# A nanobody against a DUF2470 domain-containing protein

Target, a DUF2470 domain-containing protein from Gemmatimonadota: MTTETTSALAPADVLAATRDFFLGDDRMVDAWVDTESDTHIAFCTFRGNLSVAAFPDPAGPDGTRIRVTTLREEGIVPRLLAYLALAHARPSNVGP

Starting nanobody, numbered sequentially along the chain: QVQLQESGGGLVQPGGSLRLSCAASGRTDGIILMSWFRQAPGKEREFVATALVVFDGEFYADSVQGRFTVSRDNAKNTVYLQMNSLKPEDTAVYYCAIDKIEDDGYLKYYWGQGTQVTVSS

Backbone model:
């Protein structure tokens, strides 16, 4: 399953918020980081995986394009997207 | 605190329809989505459907796509699951869940008690 959306957050902030969603204090799914780069973060779970890629999209409506790809974790996608949509309202919390 | 109250479960024949409801009450600010999960005996809990609250959007598991419809009534803080063309394999306890952002900014997940749906002749 692949889902695309946009964000007003910079790509690095999208990836940081994604990391916080999976690895923060209120963990929603047991997950661990598989791979990570300047443009993506991928997680493994017991049942499958989920990855988030974030790219600059200056011609787009919000400036950042987000692509979420998952194997068998479809229920997490809407939760992550809602979390990311609301993360722009917090003051910048660089890092942990 | 937030309370979830589920209703609408029961016994139905194959091919029949049933509508589940889940009402949220109490501290309902910060709810960002409402979801349905199900668990059959001896199986893991699985995702069924989600209705987004903060913007329009609906998500379905492949196994229910085209048969189930999730919707919500903002005035009542209620999510519905319309289940059509029910099959014996839809037999499970159906759980309502919400994601809520608390005052401290952390995401918290709340579960209902579940309602039994049985599809049999």
């Amino acid at each position: 399953m692949t889902t695309e959306t946009t964000s007003a957050l910079a790509p690095a902030d999208v990836l940081a918020a994604t990391r916080d969603f999976f690895l923060g204090d209120d963990r929603m799914v047991d997950a661990w980081v598989d791979t990570e780069s300047d443009t993506h973060i991928a997680f493994c779970t017991f049942r499958g995986n989920l990855s988030v890629a974030a790219f600059p999209d200056p011609a787009g409506p919000d400036g950042t394009r987000i692509r979420v790809t998952t194997l068998r974790e479809e229920g997490i996608v809407p939760r992550l997207l809602a979390y990311l949509a609301l993360a722009h309202a917090r003051p910048s919390n660089v890092g942990p | 605190q937030v309370q979830l109250q589920e209703s609408g479960g029961g016994l139905v024949q194959p091919g029949g329809s049933l509508r589940l409801s889940c009402a949220a009450s109490g501290r309902t600010d910060g709810i960002i989505l409402m979801s349905w999960f199900r668990q059959a005996p001896g199986k893991e809990r699985e995702f069924v459907a989600t209705a987004l609250v903060v913007f329009d959007g609906e998500f379905y598991a492949d196994s229910v796509q085209g048969r189930f419809t999730v919707s919500r009534d903002n005035a009542k803080n209620t999510v519905y699951l319309q289940m059509n063309s029910l099959k014996p394999e839809d037999t499970a306890v159906y759980y309502c869940a919400i994601d809520k952002i608390e005052d401290d900014g952390y995401l918290k997940y709340y579960w209902g008690q579940g309602t039994q749906v049985t599809v049999s002749s």

All structures and binding effects here, however believable, were computed rather than measured.

## 1. L107F

The first candidate carried L107F in CDR3. Predicted verdict: a gain in binding. The starting nanobody could not be placed reliably on the target, so there were no old contacts to compare. F107 lay against the target's R79, Y83 and L86 and made a backbone hydrogen bond to R79. A broad ring plausibly helped anchor the loop on this helical surface. The candidate became the baseline.

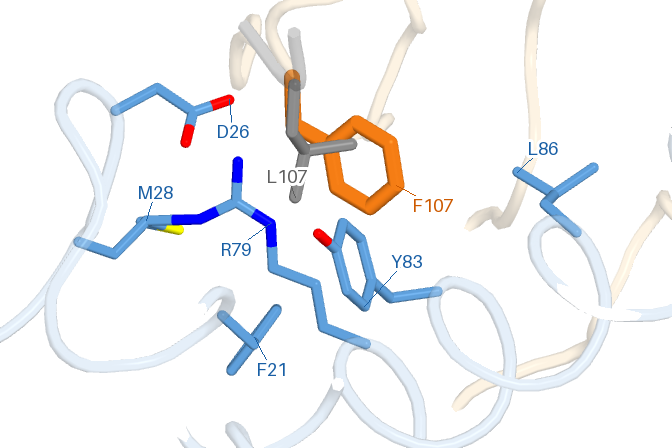
L107F near target F21, D26, M28, R79, Y83 and L86, with the old side chain gray, the new one orange and target residues blue. Throughout, dashed lines are the polar contacts of just the one model drawn; the text follows the consensus of the predictions, so the two can differ.

## 2. L52F

According to the model, L52F in CDR2 likely enhanced binding by a large margin. Leucine had only grazed the target's P78 and A82, whereas phenylalanine rested against both and reached L81. Binder V54 also picked up target A82, and binder F59 traded L81 for V77. The ring probably filled a nonpolar space that leucine had left partly empty. L52F joined the baseline.

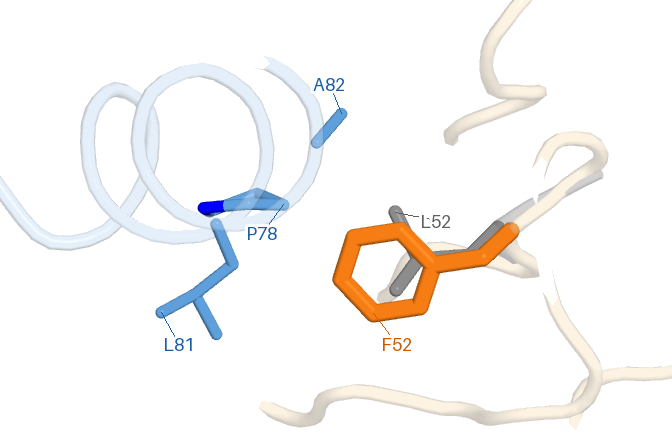
L52F with target P78, L81 and A82.

## 3. Y109R

With Y109R introduced in CDR3, the forecast for binding was essentially no change. Tyrosine had leaned on the target's R79, and arginine instead put a second positive charge beside it. That would normally be unfavorable, though a flexible side chain may ease the repulsion by turning toward solvent. The baseline kept Y109.

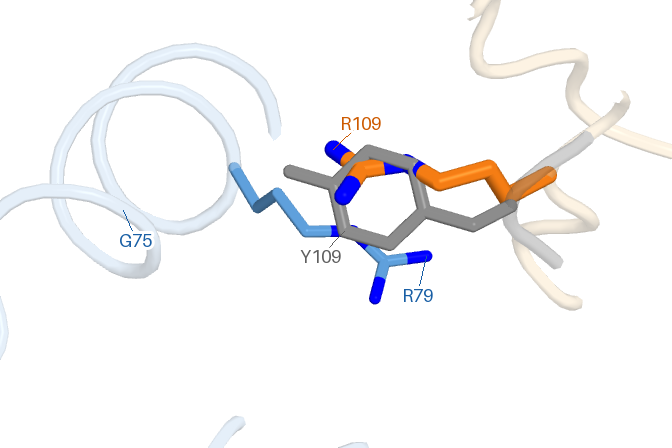
Y109R with target G75 and R79.

## 4. V54I

Predicted affinity following V54I in CDR2 turned out higher. Both side chains contacted the target's A82 and L86, while A82 exchanged binder F52 for F107 as a partner. Isoleucine keeps valine's branched shape and adds one carbon, which may have tightened the fit on the same hydrophobic patch. V54I was carried forward.

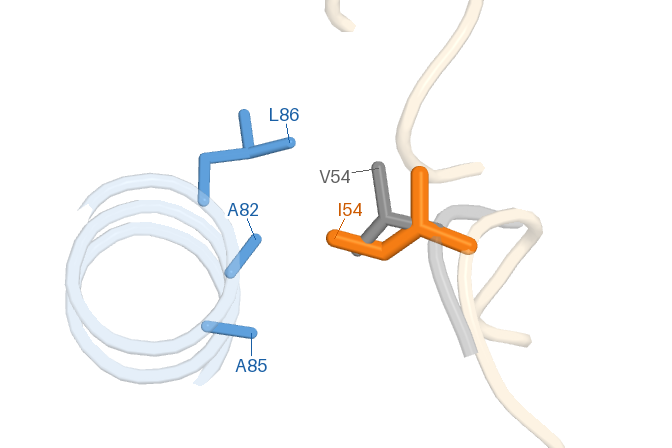
V54I with target A82, A85 and L86.

## 5. F107Y

F107Y came next. Predicted verdict: neutral. In the baseline, F107 touched target M28, R79, A82, Y83 and L86. Tyrosine kept M28, Y83 and L86 and added D26, including a backbone hydrogen bond, while binder L33 and F52 took up R79 and A82. Either aromatic ring seemed to serve here, and F107 stayed.

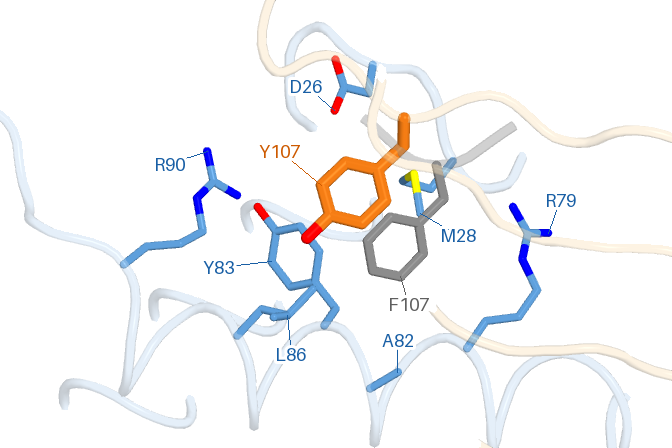
F107Y with target D26, M28, R79, A82, Y83, L86 and R90.

## 6. I32Y

The model indicated that I32Y in CDR1 likely diminished binding. Isoleucine had only brushed the target's A82 and L86, and tyrosine settled against both. However, binder F55 lost target A85, D62 lost M1 and F107 lost R79. Although other contacts formed, the bulkier residue may have unsettled well-placed neighbors. The mutation was dropped.

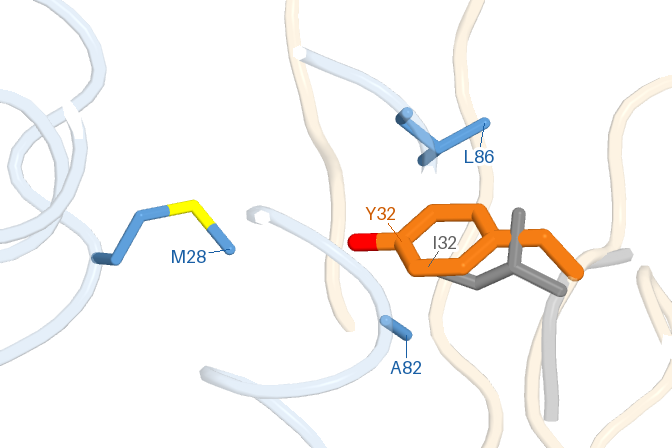
I32Y with target M28, A82 and L86.

## 7. T50V

When T50V was introduced in CDR2, the computed verdict was severe impairment. Valine touched the target's P78 just as threonine had. Elsewhere, binder L33 gained target R79 and F107 lost A82, shifts too modest to explain the result. Valine has a methyl in place of threonine's hydroxyl, so that hydroxyl may matter, perhaps within the nanobody itself. T50 was retained.

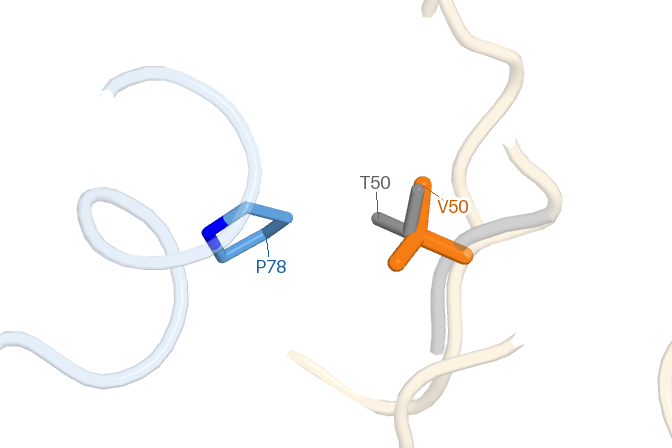
T50V with target P78.

## 8. T50H

Modelled affinity following T50H came out lower. Histidine contacted target E74 and G75 instead of P78, and the whole pose shifted. Binder framework residue F47 lost those same two partners, and binder E44 lost its salt bridge to target R47. Together with T50V, this suggested that both threonine's small size and its hydroxyl suited the site. The baseline stood.

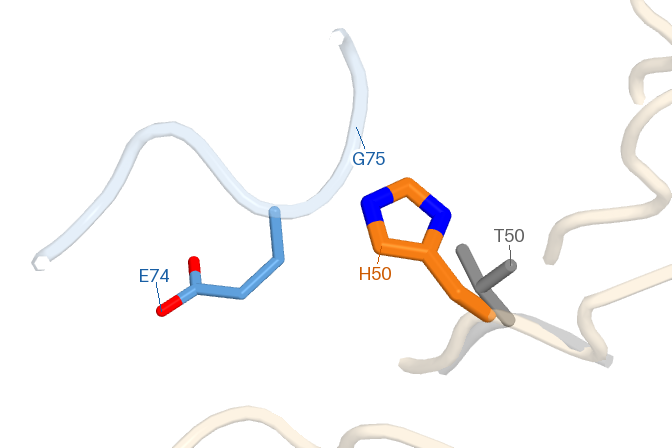
T50H with target E74 and G75, the old binder overlaid on the new pose.

## 9. F52Y

The next candidate carried F52Y. Predicted verdict: a loss. Phenylalanine had lain against target P78 and L81. Tyrosine hydrogen-bonded to the P78 backbone and touched P78 and A82, but gave up L81. Binder L33, F55 and F107 also lost target P78, A85 and R79, respectively. The new bond apparently did not repay the cost of fitting a hydroxyl into a nonpolar site, and F52 remained.

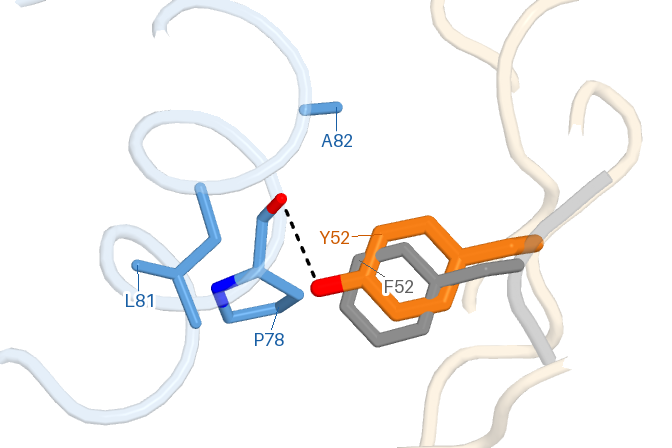
F52Y with target P78, L81 and A82.

## 10. I54R

By the model's account, I54R likely weakened binding. Where isoleucine had nestled against target A82 and L86, arginine made only glancing contact with L86, leaving A82 to binder F55. These hydrophobic target residues offer nothing to balance a charge, which probably made arginine a poor match. It was not kept.

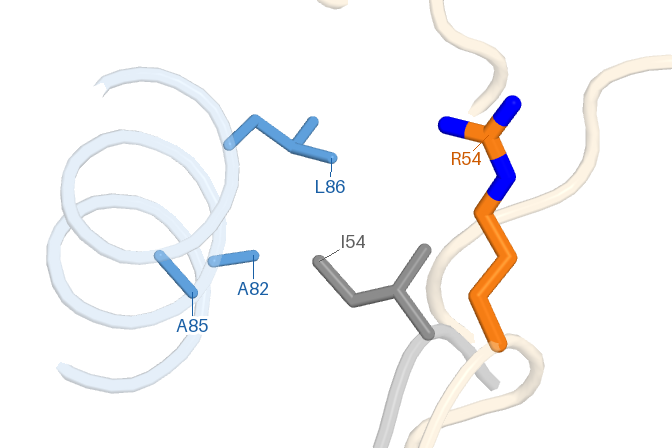
I54R with target A82, A85 and L86.

## 11. D104P

With D104P in CDR3, the expected verdict for binding was little or no change. Aspartate had formed a salt bridge with R27 in a target loop, whereas proline had no lasting contact with the target. Exposed salt bridges often contribute little because water competes for both charges, and that may have applied here. The baseline kept D104.

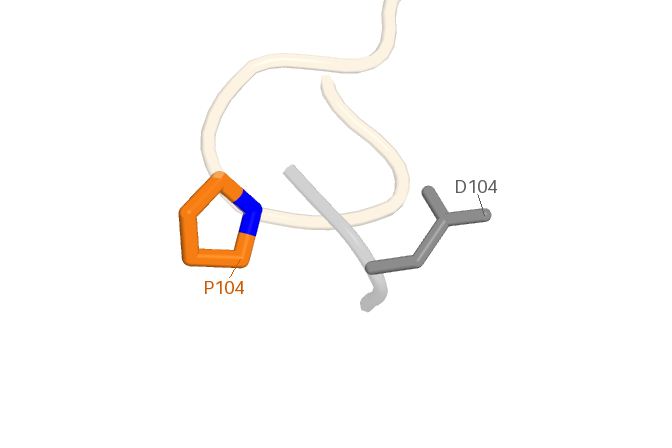
D104P, with the old binder overlaid on the new pose and no target residue near enough to draw.

## 12. D104E

Computed affinity following D104E was about the same. Glutamate preserved the negative charge, yet it too lost the bridge to target R27 and found no stable partner. Two very different substitutions had now removed that bridge without evident cost, suggesting it was dispensable. D104 again stayed.

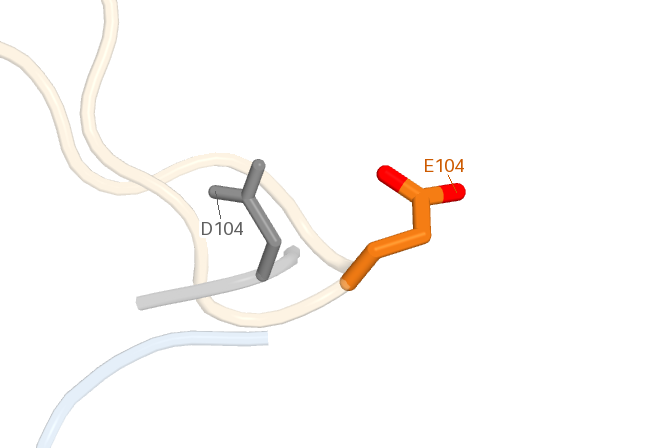
D104E, with the old binder overlaid on the new pose and no target residue within drawing range.

## 13. I54F

I54F was evaluated next. Predicted verdict: neutral. Phenylalanine kept isoleucine's contacts with target A82 and L86 and added A85, but binder F55 lost A85, and binder D104 came near the like-charged target D26. The ring seemed mainly to take over a neighbor's job, so size beyond isoleucine brought no net benefit. I54 remained.

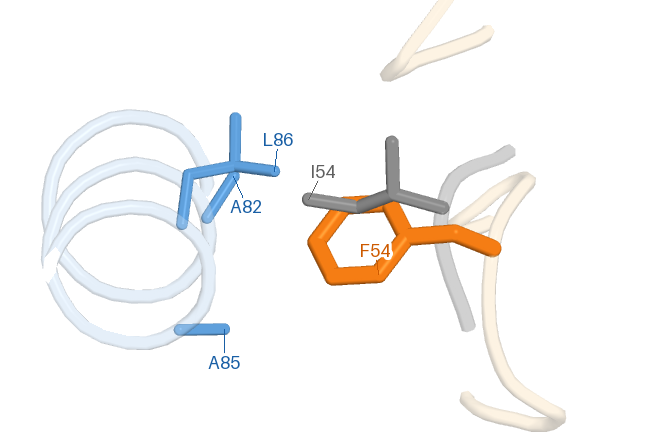
I54F with target A82, A85 and L86.

## 14. L33F

From the model's results, L33F in CDR1 likely diminished binding sharply. Leucine had touched target P78, and phenylalanine extended to R79 and A82 as well. Meanwhile, binder F107 lost target M28 and A82. The ring may have crowded the middle of the interface, so that touching more residues still meant a poorer fit. The mutation was discarded.

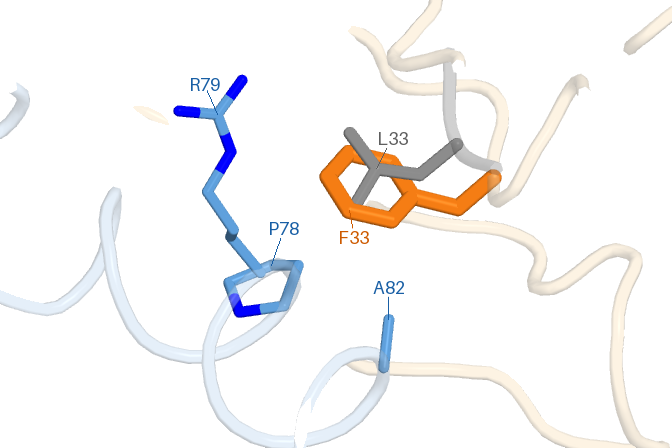
L33F with target P78, R79 and A82.

## 15. Y106D

When Y106D was introduced in CDR3, the predicted verdict was no real change. Tyrosine had rested on target D25 and M28, while aspartate held no consistent contact. Other binder residues exchanged partners along the target helix. As with position 104, contact with this target loop appeared to count for little. Y106 was left in place.

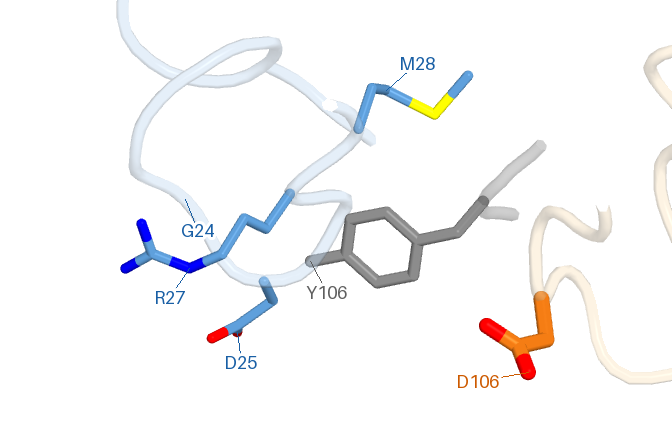
Y106D with target G24, D25, R27 and M28.

## 16. F59Y

Predicted affinity following F59Y in CDR2 turned out lower. Both rings touched M1 and T3 on a target strand and V77 and P78 on the helix, so the contacts did not account for the decline. Possibly the hydroxyl was partly buried without a hydrogen-bonding partner. The baseline kept F59.

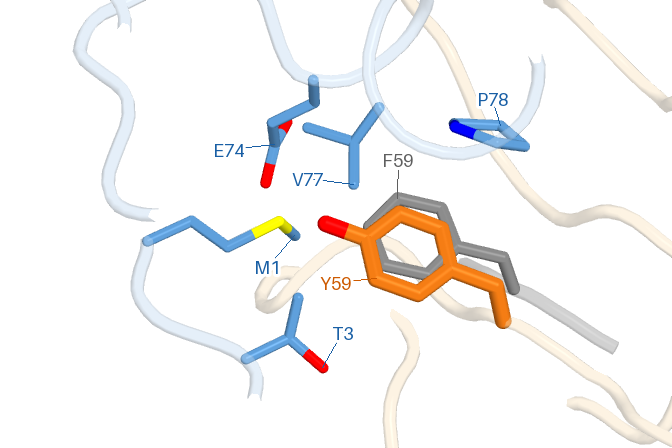
F59Y with target M1, T3, E74, V77 and P78.

## 17. F52V

This candidate carried F52V. Predicted verdict: a loss. Valine only skimmed target P78 and no longer reached L81, which binder F55 and F59 touched instead. In the framework, binder E44 lost its salt bridge to target R47, F47 lost P78 and D62 lost M1. Like leucine, valine seemed too small to fill the site, and F52 was retained.

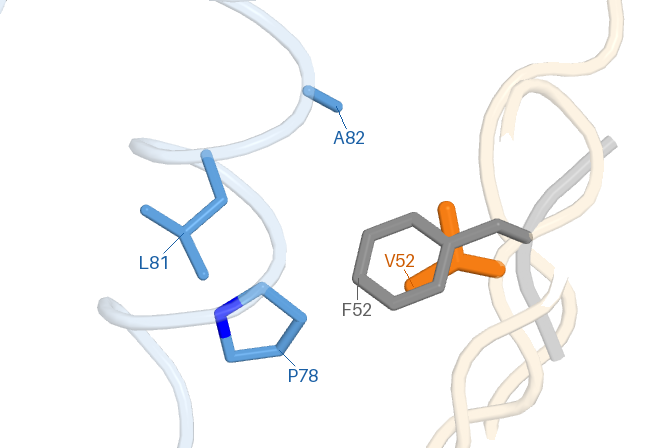
F52V with target P78, L81 and A82.

## What this target wants from a binder

The best design was candidate 4, combining L107F, L52F and V54I. It had a confidently modelled interface and was predicted to bind far better than the starting nanobody.

Final sequence: QVQLQESGGGLVQPGGSLRLSCAASGRTDGIILMSWFRQAPGKEREFVATAFVIFDGEFYADSVQGRFTVSRDNAKNTVYLQMNSLKPEDTAVYYCAIDKIEDDGYFKYYWGQGTQVTVSS

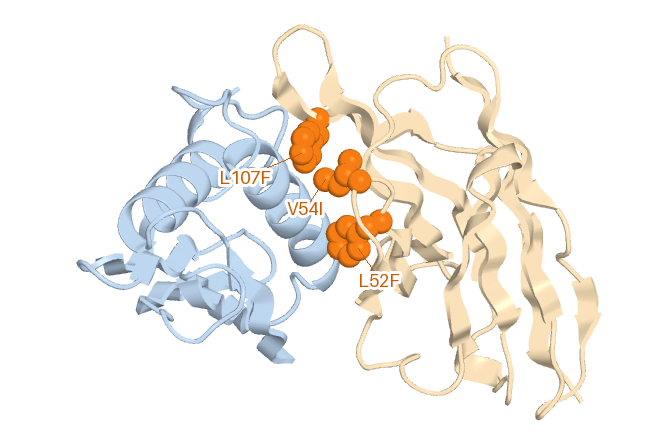
The whole final complex, with the target pale blue, the binder pale orange and side chains that differ from the start as orange spheres.

The predictions favor closely fitted nonpolar side chains along the target helix from P78 to L86. On the binder, they favor phenylalanine at 52 against target P78 and L81, isoleucine or phenylalanine at 54 against A82 and L86, and either phenylalanine or tyrosine at 107 against M28, Y83 and L86. Around target P78, they favor keeping the binder's L33, T50 and F59.

Binder F47, F55 and D62 also contacted the target, as did E44 and D99 through salt bridges to target R47 and R79, but none was mutated, so their importance remained untested. Binder positions 104, 106 and 109 tolerated the substitutions tried.

The predictions argue against added bulk at binder positions 32 and 33, valine or histidine at 50, a smaller side chain at 52, a ring hydroxyl at 52 or 59, and arginine at 54. Above all, they favor filling hydrophobic gaps without disturbing neighbors that already fit.